# Editing a minibinder against a Nocardia YbaB/EbfC family protein

The target was a YbaB/EbfC family nucleoid-associated protein from Nocardia.

Target sequence: MSDTDPDAALERMMAKVAATQQELAQVRGNGEALGGQVRVTVDIDGRIADLVLDPALHALHLSDVAAAITAAHTTALSWARAAASEIQRDLHEDPCVAAIAHRTAAGGLRKTLARNEPQPIYPDTEQSHPPQVSESGW

Starting binder: SMALILADRMDRVLTFMREELPDLPLIEKAFRMGMEIIEDALRRASPEMRRLIEEVKRAFEREYEEIRRARQ

Computed backbone of the complex, before any changes:
């Protein structure tokens, strides 16, 4: 019955948030292709933390190697996201956090990120406005 | 992405400030603890992710100022 102390509730919530951030930062996903000749490790953002290519790959067409890397990366990312989902689910099961989660209005900070998408690639201004679908693109 | 996850968490901290904390000293404590979490994320962030986390930081600061002013 003493679980309503606001200072203690704050400490518990913030410790959980901080610990979860640390766990997420440690998540890695692994993927491989071509019998292990291509191995990819990623973090939860999909950034490649490690890429290992067996020297025997030099005998393959580069397009096959590229496809293998893409496949391994996709697998690695799926595992990283599954692990991240497990960690996030554990946070939502904490009673203090769960009560807040359903009361949180549409997330203002998430909306701010969506509104501030990466700036567009600036077009090359030498290309004024030519029709460019014609013959030249290949 | 890490920035979107952080933003979601900081939104929950802001809701906690509004709805569960009874006075400005505790709201300020929550703000300082939230800023430490954001700064830790910045230390680990890639260059691309750093820009997004900076946006989260600014928005968190703005929302805190509004909460503080409303409670004075």
């Amino acid at each position: 019955m003493s679980d309503t102390d606001p200072d203690a509730a704050l400490e518990r919530m913030m410790a959980k948030v901080a610990a979860t951030q640390q766990e997420l930062a440690q998540v890695r996903g692994n993927g491989e292709a071509l019998g292990g000749q291509v191995r990819v490790t990623v973090d939860i953002d999909g950034r490649i933390a490690d890429l290992v290519l067996d020297p025997a790959l030099h005998a393959l067409h580069l397009s096959d190697v590229a496809a293998a890397i893409t496949a391994a990366h996709t697998t690695a990312l799926s595992w990283a996201r599954a692990a991240a989902s497990e960690i996030q689910r554990d946070l939502h099961e904490d009673p203090c956090v769960a009560a807040i989660a359903h009361r949180t209005a549409a997330g203002g900070l998430r909306k701010t990120l969506a509104r501030n998408e990466p700036q567009p690639i600036y077009p090359d201004t030498e290309q004024s406005h030519p029709p460019q679908v014609s013959e030249s693109g290949w | 992405s890490m920035a979107l996850i952080l933003a979601d968490r900081m939104d929950r901290v802001l809701t906690f400030m509004r709805e569960e904390l009874p006075d400005l000293p505790l709201i300020e404590k929550a703000f300082r603890m939230g800023m430490e979490i954001i700064e830790d994320a910045l230390r680990r962030a890639s260059p691309e992710m750093r820009r997004l986390i900076e946006e989260v930081k600014r928005a968190f600061e703005r929302e805190y100022e509004e909460i503080r002013r409303a409670r004075q």

All structures and binding changes described here were computed by a model, not measured.

## Step 1: A to R at position 7

The A to R variant showed much poorer predicted binding. In the binder's first helix, A7 had rested against target L109 and R110. The variant could not be placed with confidence, but a long, positive side chain plausibly crowded this spot and repelled target R110.

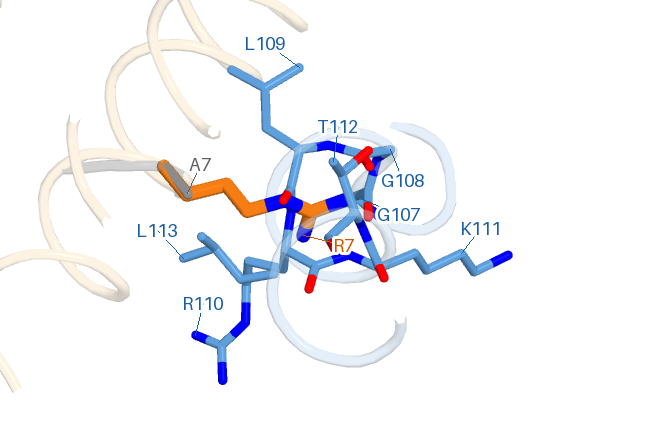
A to R at position 7, overlaid on the earlier pose near target L109 and R110, with the old side chain gray, the new one orange and target residues blue. Only one of the repeated predictions is pictured each time, with dashes for its possible hydrogen bonds; only those that persist from model to model count as bonds in the text.

## Step 2: A to Y at position 59

With Y at position 59, binding would probably be severely compromised. The small A59, in the binder's third helix, had fitted against target L109 and T112. No reliable complex emerged, perhaps because an aromatic ring needed more room than a methyl group.

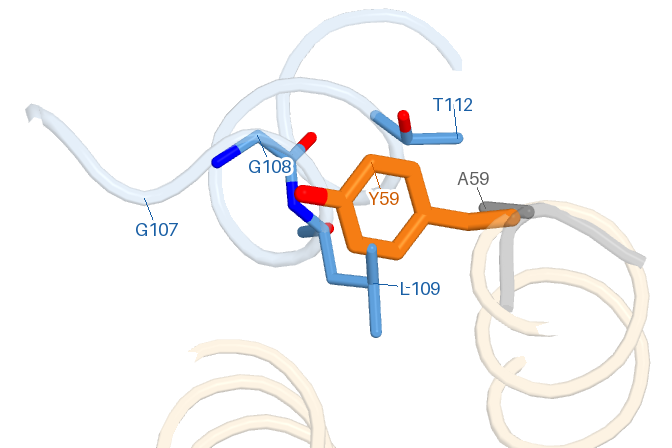
A to Y at position 59, overlaid on the earlier pose beside target L109 and T112.

## Step 3: D to S at position 11

With S at position 11, the binder was predicted to bind better, and this variant became the current lead. In the first helix, D11 had touched target G107 and L109 and hydrogen-bonded to the backbone of G108 and L109. S11 only grazed target T104, L109 and R110.

Binder E19 gained packing against target R103, while binder M10 and F60 lost theirs against target L109. These contacts did not readily explain the gain, though a small, neutral side chain may have been easier to bury than a carboxylate.

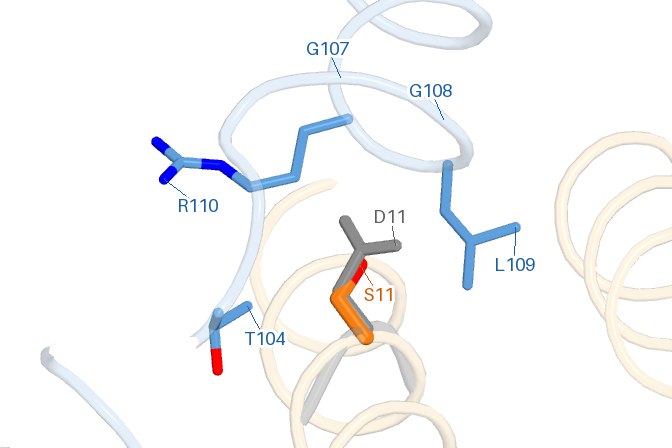
D to S at position 11, with target T104 and G107 through R110.

## Step 4: L to I at position 52

Changing L to I likely disfavored complex formation strongly. L52, in the binder's third helix, had leaned on target L113 and E117, and the variant had no dependable pose. Isoleucine is just as hydrophobic but branches closer to the backbone, so shape or helix stability may have mattered.

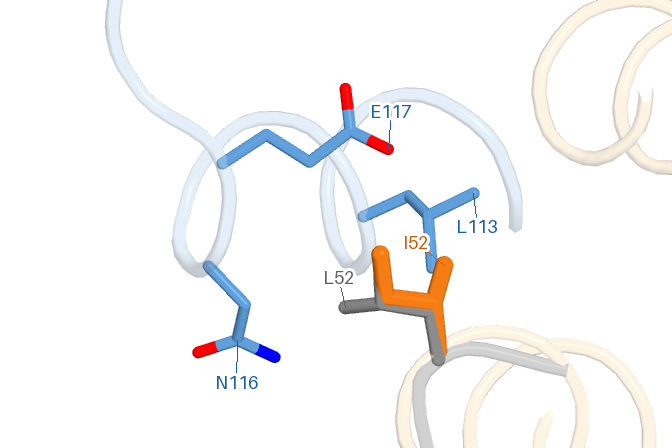
L to I at position 52, overlaid on the earlier pose near target L113, N116 and E117.

## Step 5: D to S at position 8

Introducing S at position 8 sharply lowered predicted binding. D8, in the binder's first helix, had only brushed target H92 and R110, and the model could not settle the variant's position. Such light contact explained little, although the negative charge may have complemented target R110.

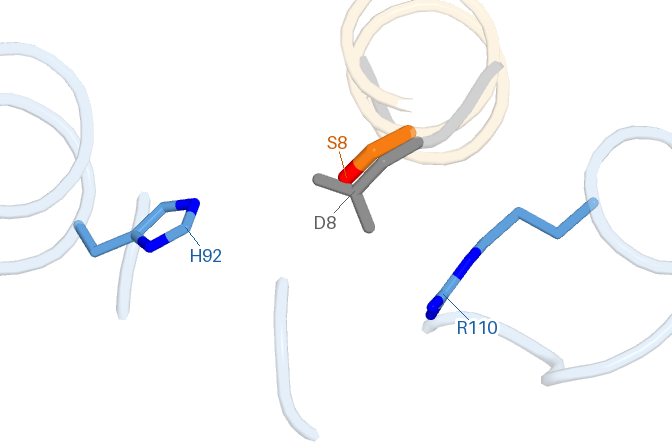
D to S at position 8, overlaid on the earlier pose near target H92 and R110.

## Step 6: S to H at position 1

The S to H variant showed poorer predicted binding. At the binder's N-terminus, S1 had hydrogen-bonded to target E117, whereas H1 lay against target R81. The new contact apparently did not make up for the lost bond.

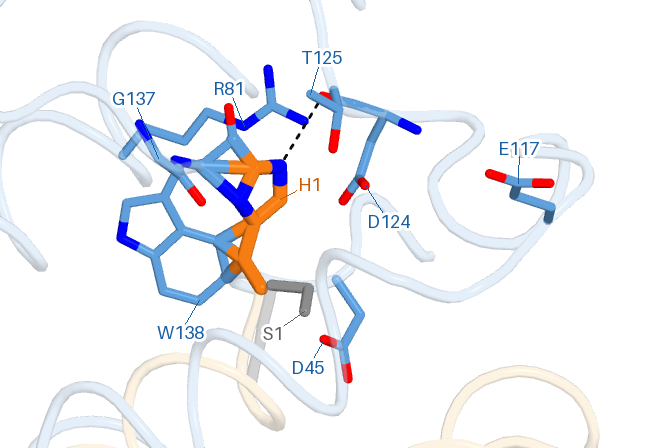
S to H at position 1, with target residues including R81 and E117.

## Step 7: A to S at position 30

Were A30 replaced by S, binding would probably be badly compromised. Both side chains, in the binder's second helix, touched target L10, though binder M2 lost its backbone hydrogen bond to target D45. A polar group close to the helix backbone may have suited the leucine poorly, but the size of the drop was unexplained.

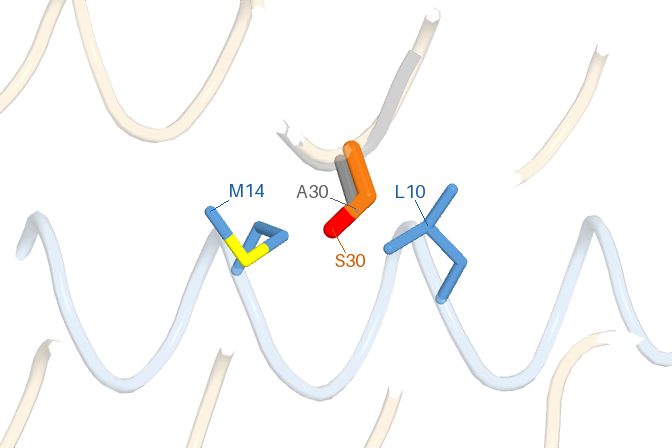
A to S at position 30, beside target L10 and M14.

## Step 8: L to E at position 6

With E at position 6, the binder was expected to bind far worse. L6, in the first helix, had made only glancing contact with target Q21, and the variant's placement was uncertain. The leucine may have mattered more for the binder's own hydrophobic packing than for that contact.

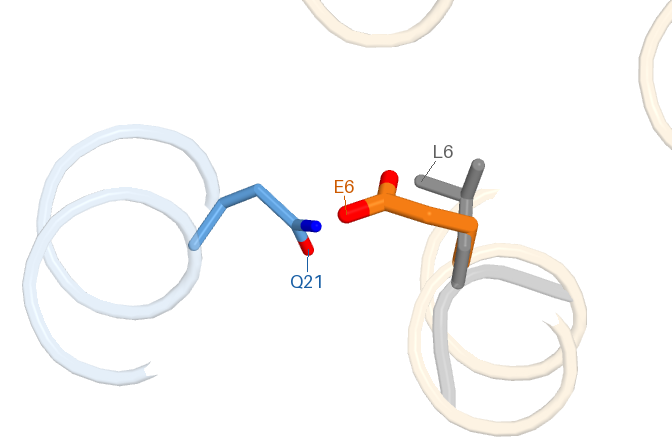
L to E at position 6, overlaid on the earlier pose near target Q21.

## Step 9: E to Y at position 63

Swapping E for Y likely worked strongly against complex formation. E63, in the binder's third helix, had scarcely reached target L109. No trustworthy pose was found for the variant, and that one faint contact left the cause unclear.

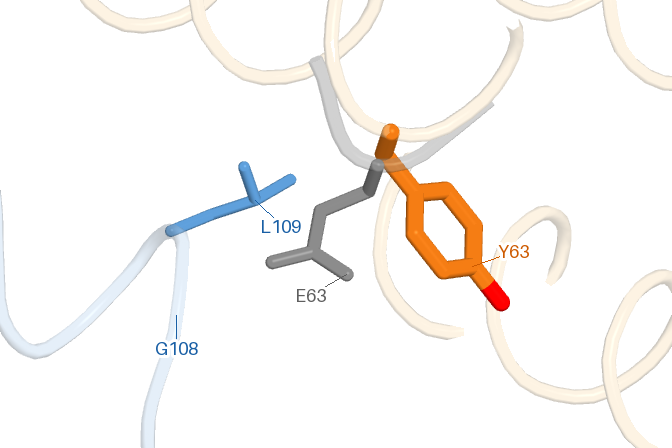
E to Y at position 63, overlaid on the earlier pose near target G108 and L109.

## Step 10: A to I at position 30

Introducing I at position 30 greatly lowered predicted binding. The contact between binder A30 and target L10 gave way to a complex that could not be modelled confidently. Isoleucine, like serine, favors helices less than alanine does, which might account for both results.

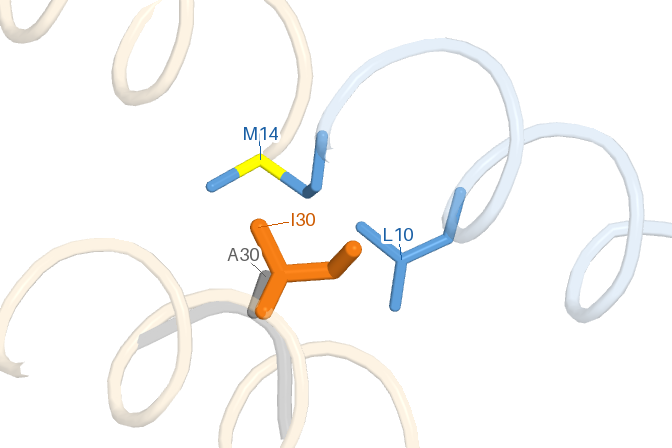
A to I at position 30, overlaid on the earlier pose beside target L10 and M14.

## Step 11: L to E at position 52

The L to E variant showed far poorer predicted binding and no reliable pose. A carboxylate would have been a poor partner for binder L52's neighbors, the hydrophobic target L113 and acidic E117. Since isoleucine had also fared badly, the position seemed to need leucine's shape as well as its nonpolar character.

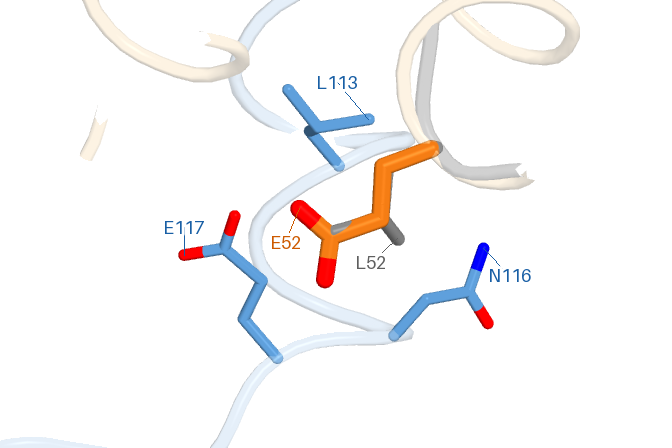
L to E at position 52, overlaid on the earlier pose near target L113, N116 and E117.

## Step 12: L to Y at position 6

Had Y replaced L6, binding would probably have been compromised. Where binder L6 had skimmed target Q21, Y6 packed against it and formed a hydrogen bond, and binder D40 bonded to it too. However, binder R9 lost contact with target L91, and binder E55 lost its hydrogen bond to target N116. The ring may have disturbed packing that leucine supported, so extra bonds at one spot did not help overall.

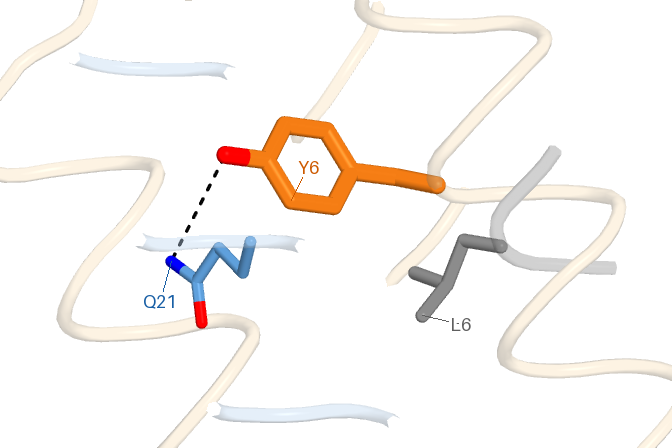
L to Y at position 6, beside target Q21.

## Step 13: I to E at position 37

With E at position 37, the binder was predicted to bind much worse. I37, in the second helix, had covered target V17 and A18, while E37 reached only A18. Trading hydrophobic contact for a charge on this nonpolar patch was the likely cost.

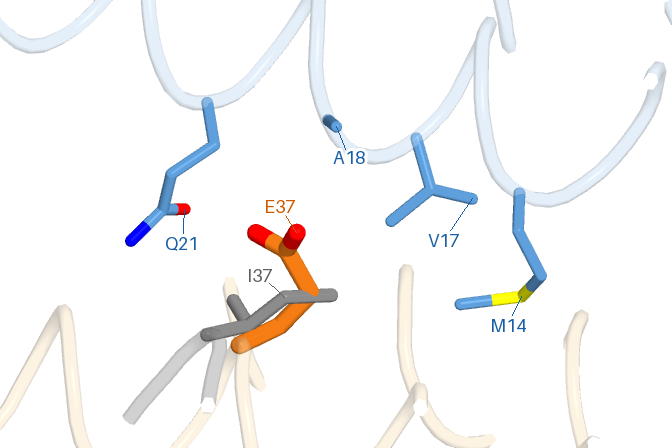
I to E at position 37, with target M14, V17, A18 and Q21.

## Step 14: R to Q at position 9

Changing R to Q likely favored complex formation, and the edit joined S11 in the current lead. In the binder's first helix, R9 had contacted target V17 and L91, while Q9 kept only V17.

Binder I5 and L6 gained packing against target L24 and Q21, respectively, and binder S11 gained a hydrogen bond to the backbone of target L109. Binder R12 lost its bond to target H92. A shorter, neutral side chain may have let the helix settle more closely.

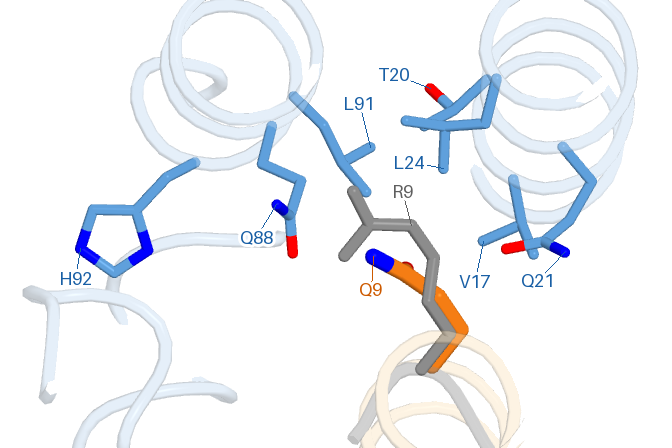
R to Q at position 9, with target residues including V17, Q21 and L91.

## Step 15: A to Y at position 30

Introducing Y at position 30 left predicted binding about the same, and the current lead kept A30. Alanine had touched only target L10. Tyrosine also reached target E11 and M14, and hydrogen-bonded to target D7 and the backbone of D7 and E11.

Elsewhere, binder Q9 gained a hydrogen bond to target Q21, but binder S11 lost its bond to target L109, among other shifts. Unlike serine and isoleucine, tyrosine may have reached enough new partners to offset the loss of alanine.

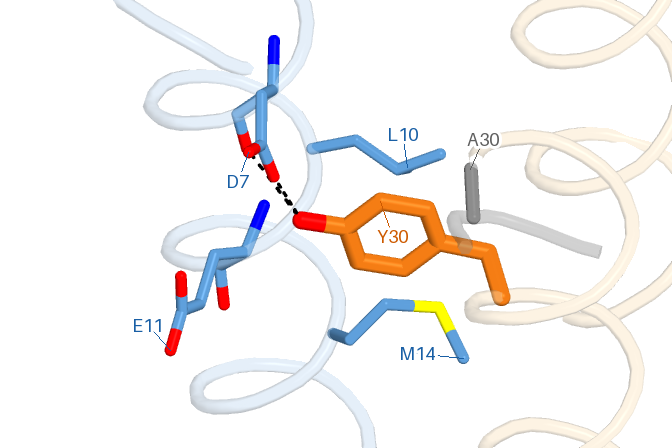
A to Y at position 30, with target D7, L10, E11 and M14.

## Step 16: R to I at position 12

The R to I variant showed better predicted binding and became the current lead. In the binder's first helix, R12 had lain against target I100, A101 and S136, hydrogen-bonding to the backbone of S136. I12 kept I100 and A101 and added target M13 and V97, a hydrophobic cluster that probably suited it better than it did arginine.

Binder D8 exchanged its salt bridge with target R110 for hydrogen bonds to target Q88 and H92. Binder Q9 bonded to target Q21, and binder L4 lost contact with target R110.

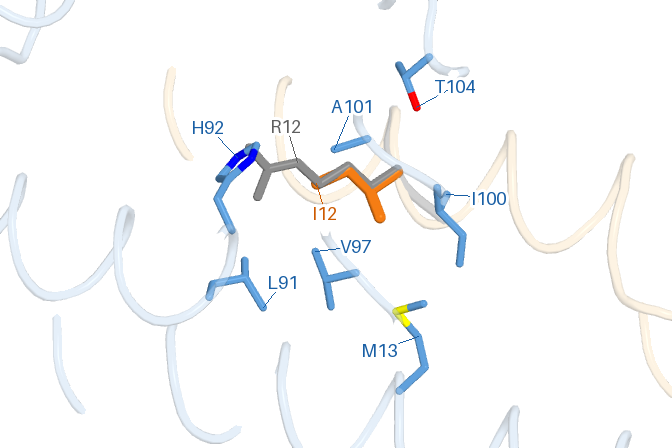
R to I at position 12, with target residues including M13, V97, I100 and A101.

## Step 17: L to V at position 14

With V at position 14, binding would probably be little affected, and the edit was not kept. L14, in the binder's first helix, had pressed against target L109, which the shorter V14 hardly reached. That contact apparently contributed little by itself.

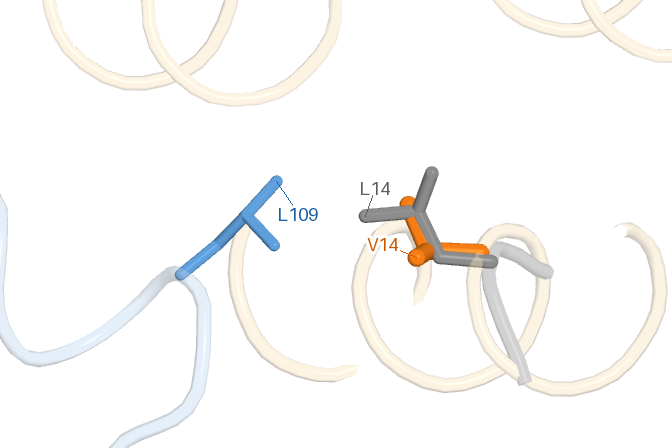
L to V at position 14, beside target L109.

## Step 18: E to S at position 55

With S at position 55, the binder was expected to bind about equally well, so the current lead stood. E55, in the third helix, had rested on target L113, while S55 only brushed it. Neither the length nor the charge of glutamate seemed essential.

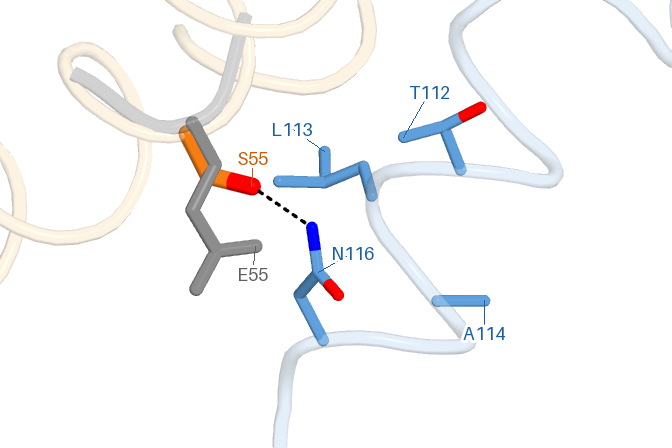
E to S at position 55, with target T112, L113, A114 and N116.

## Step 19: G to F at position 34

Changing G to F likely left complex formation largely unaffected, and it was not carried forward. In the binder's second helix, G34 had barely met target M14, whereas F34 packed against both M14 and V17. Binder M2 lost contact with target L24, and binder A7 with target L109 and R110, so gains and losses may have cancelled.

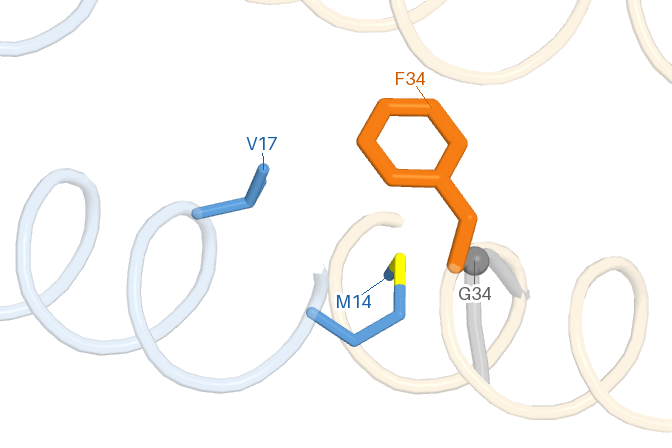
G to F at position 34, beside target M14 and V17.

## The final design

The best design carried three edits: D to S at position 11, R to Q at position 9 and R to I at position 12. Its predicted binding was far better than that of the start, and its interface was modelled with confidence.

Final binder: SMALILADQMSIVLTFMREELPDLPLIEKAFRMGMEIIEDALRRASPEMRRLIEEVKRAFEREYEEIRRARQ

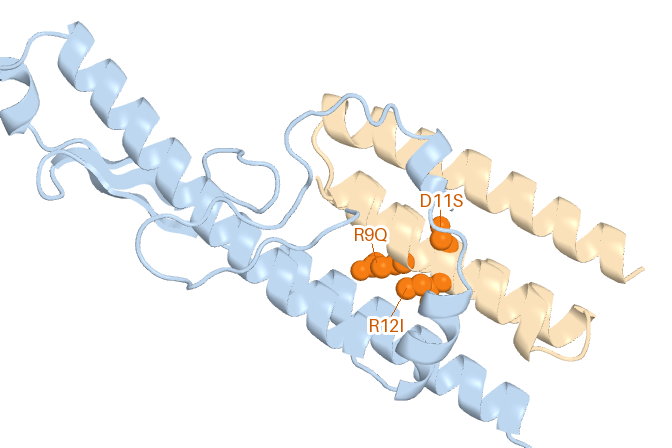
The final complex, with the target pale blue, the binder pale orange and the side chains that differ from the start shown as orange spheres.

## What the predictions favored for this target

The predictions favored hydrophobic side chains on the target's nonpolar patches: binder I12 against target M13, V97, I100 and A101, and binder I37 against target V17 and A18. Binder F16, never edited, covered target A9, L10, M13 and I100.

Neutral polar residues were preferred to the original charges at binder positions 9 and 11, where Q9 hydrogen-bonded to target Q21 and Q88, and S11 to the backbone of target L109. Charge still had a place. Binder D8 bonded to target Q88 and H92, and untested salt bridges linked binder E19 and E20 to target R103, and binder K29 to target D7 and E11.

The predictions argued against bulky replacements for binder A7 and A59 near target L109, against S or I at position 30, and against a negative charge at 37. They also favored retaining binder S1, L6, D8, L52 and E63. Positions 14, 34 and 55 tolerated the edits tried, as did 30 with tyrosine, but extra contacts alone did not ensure better predicted binding.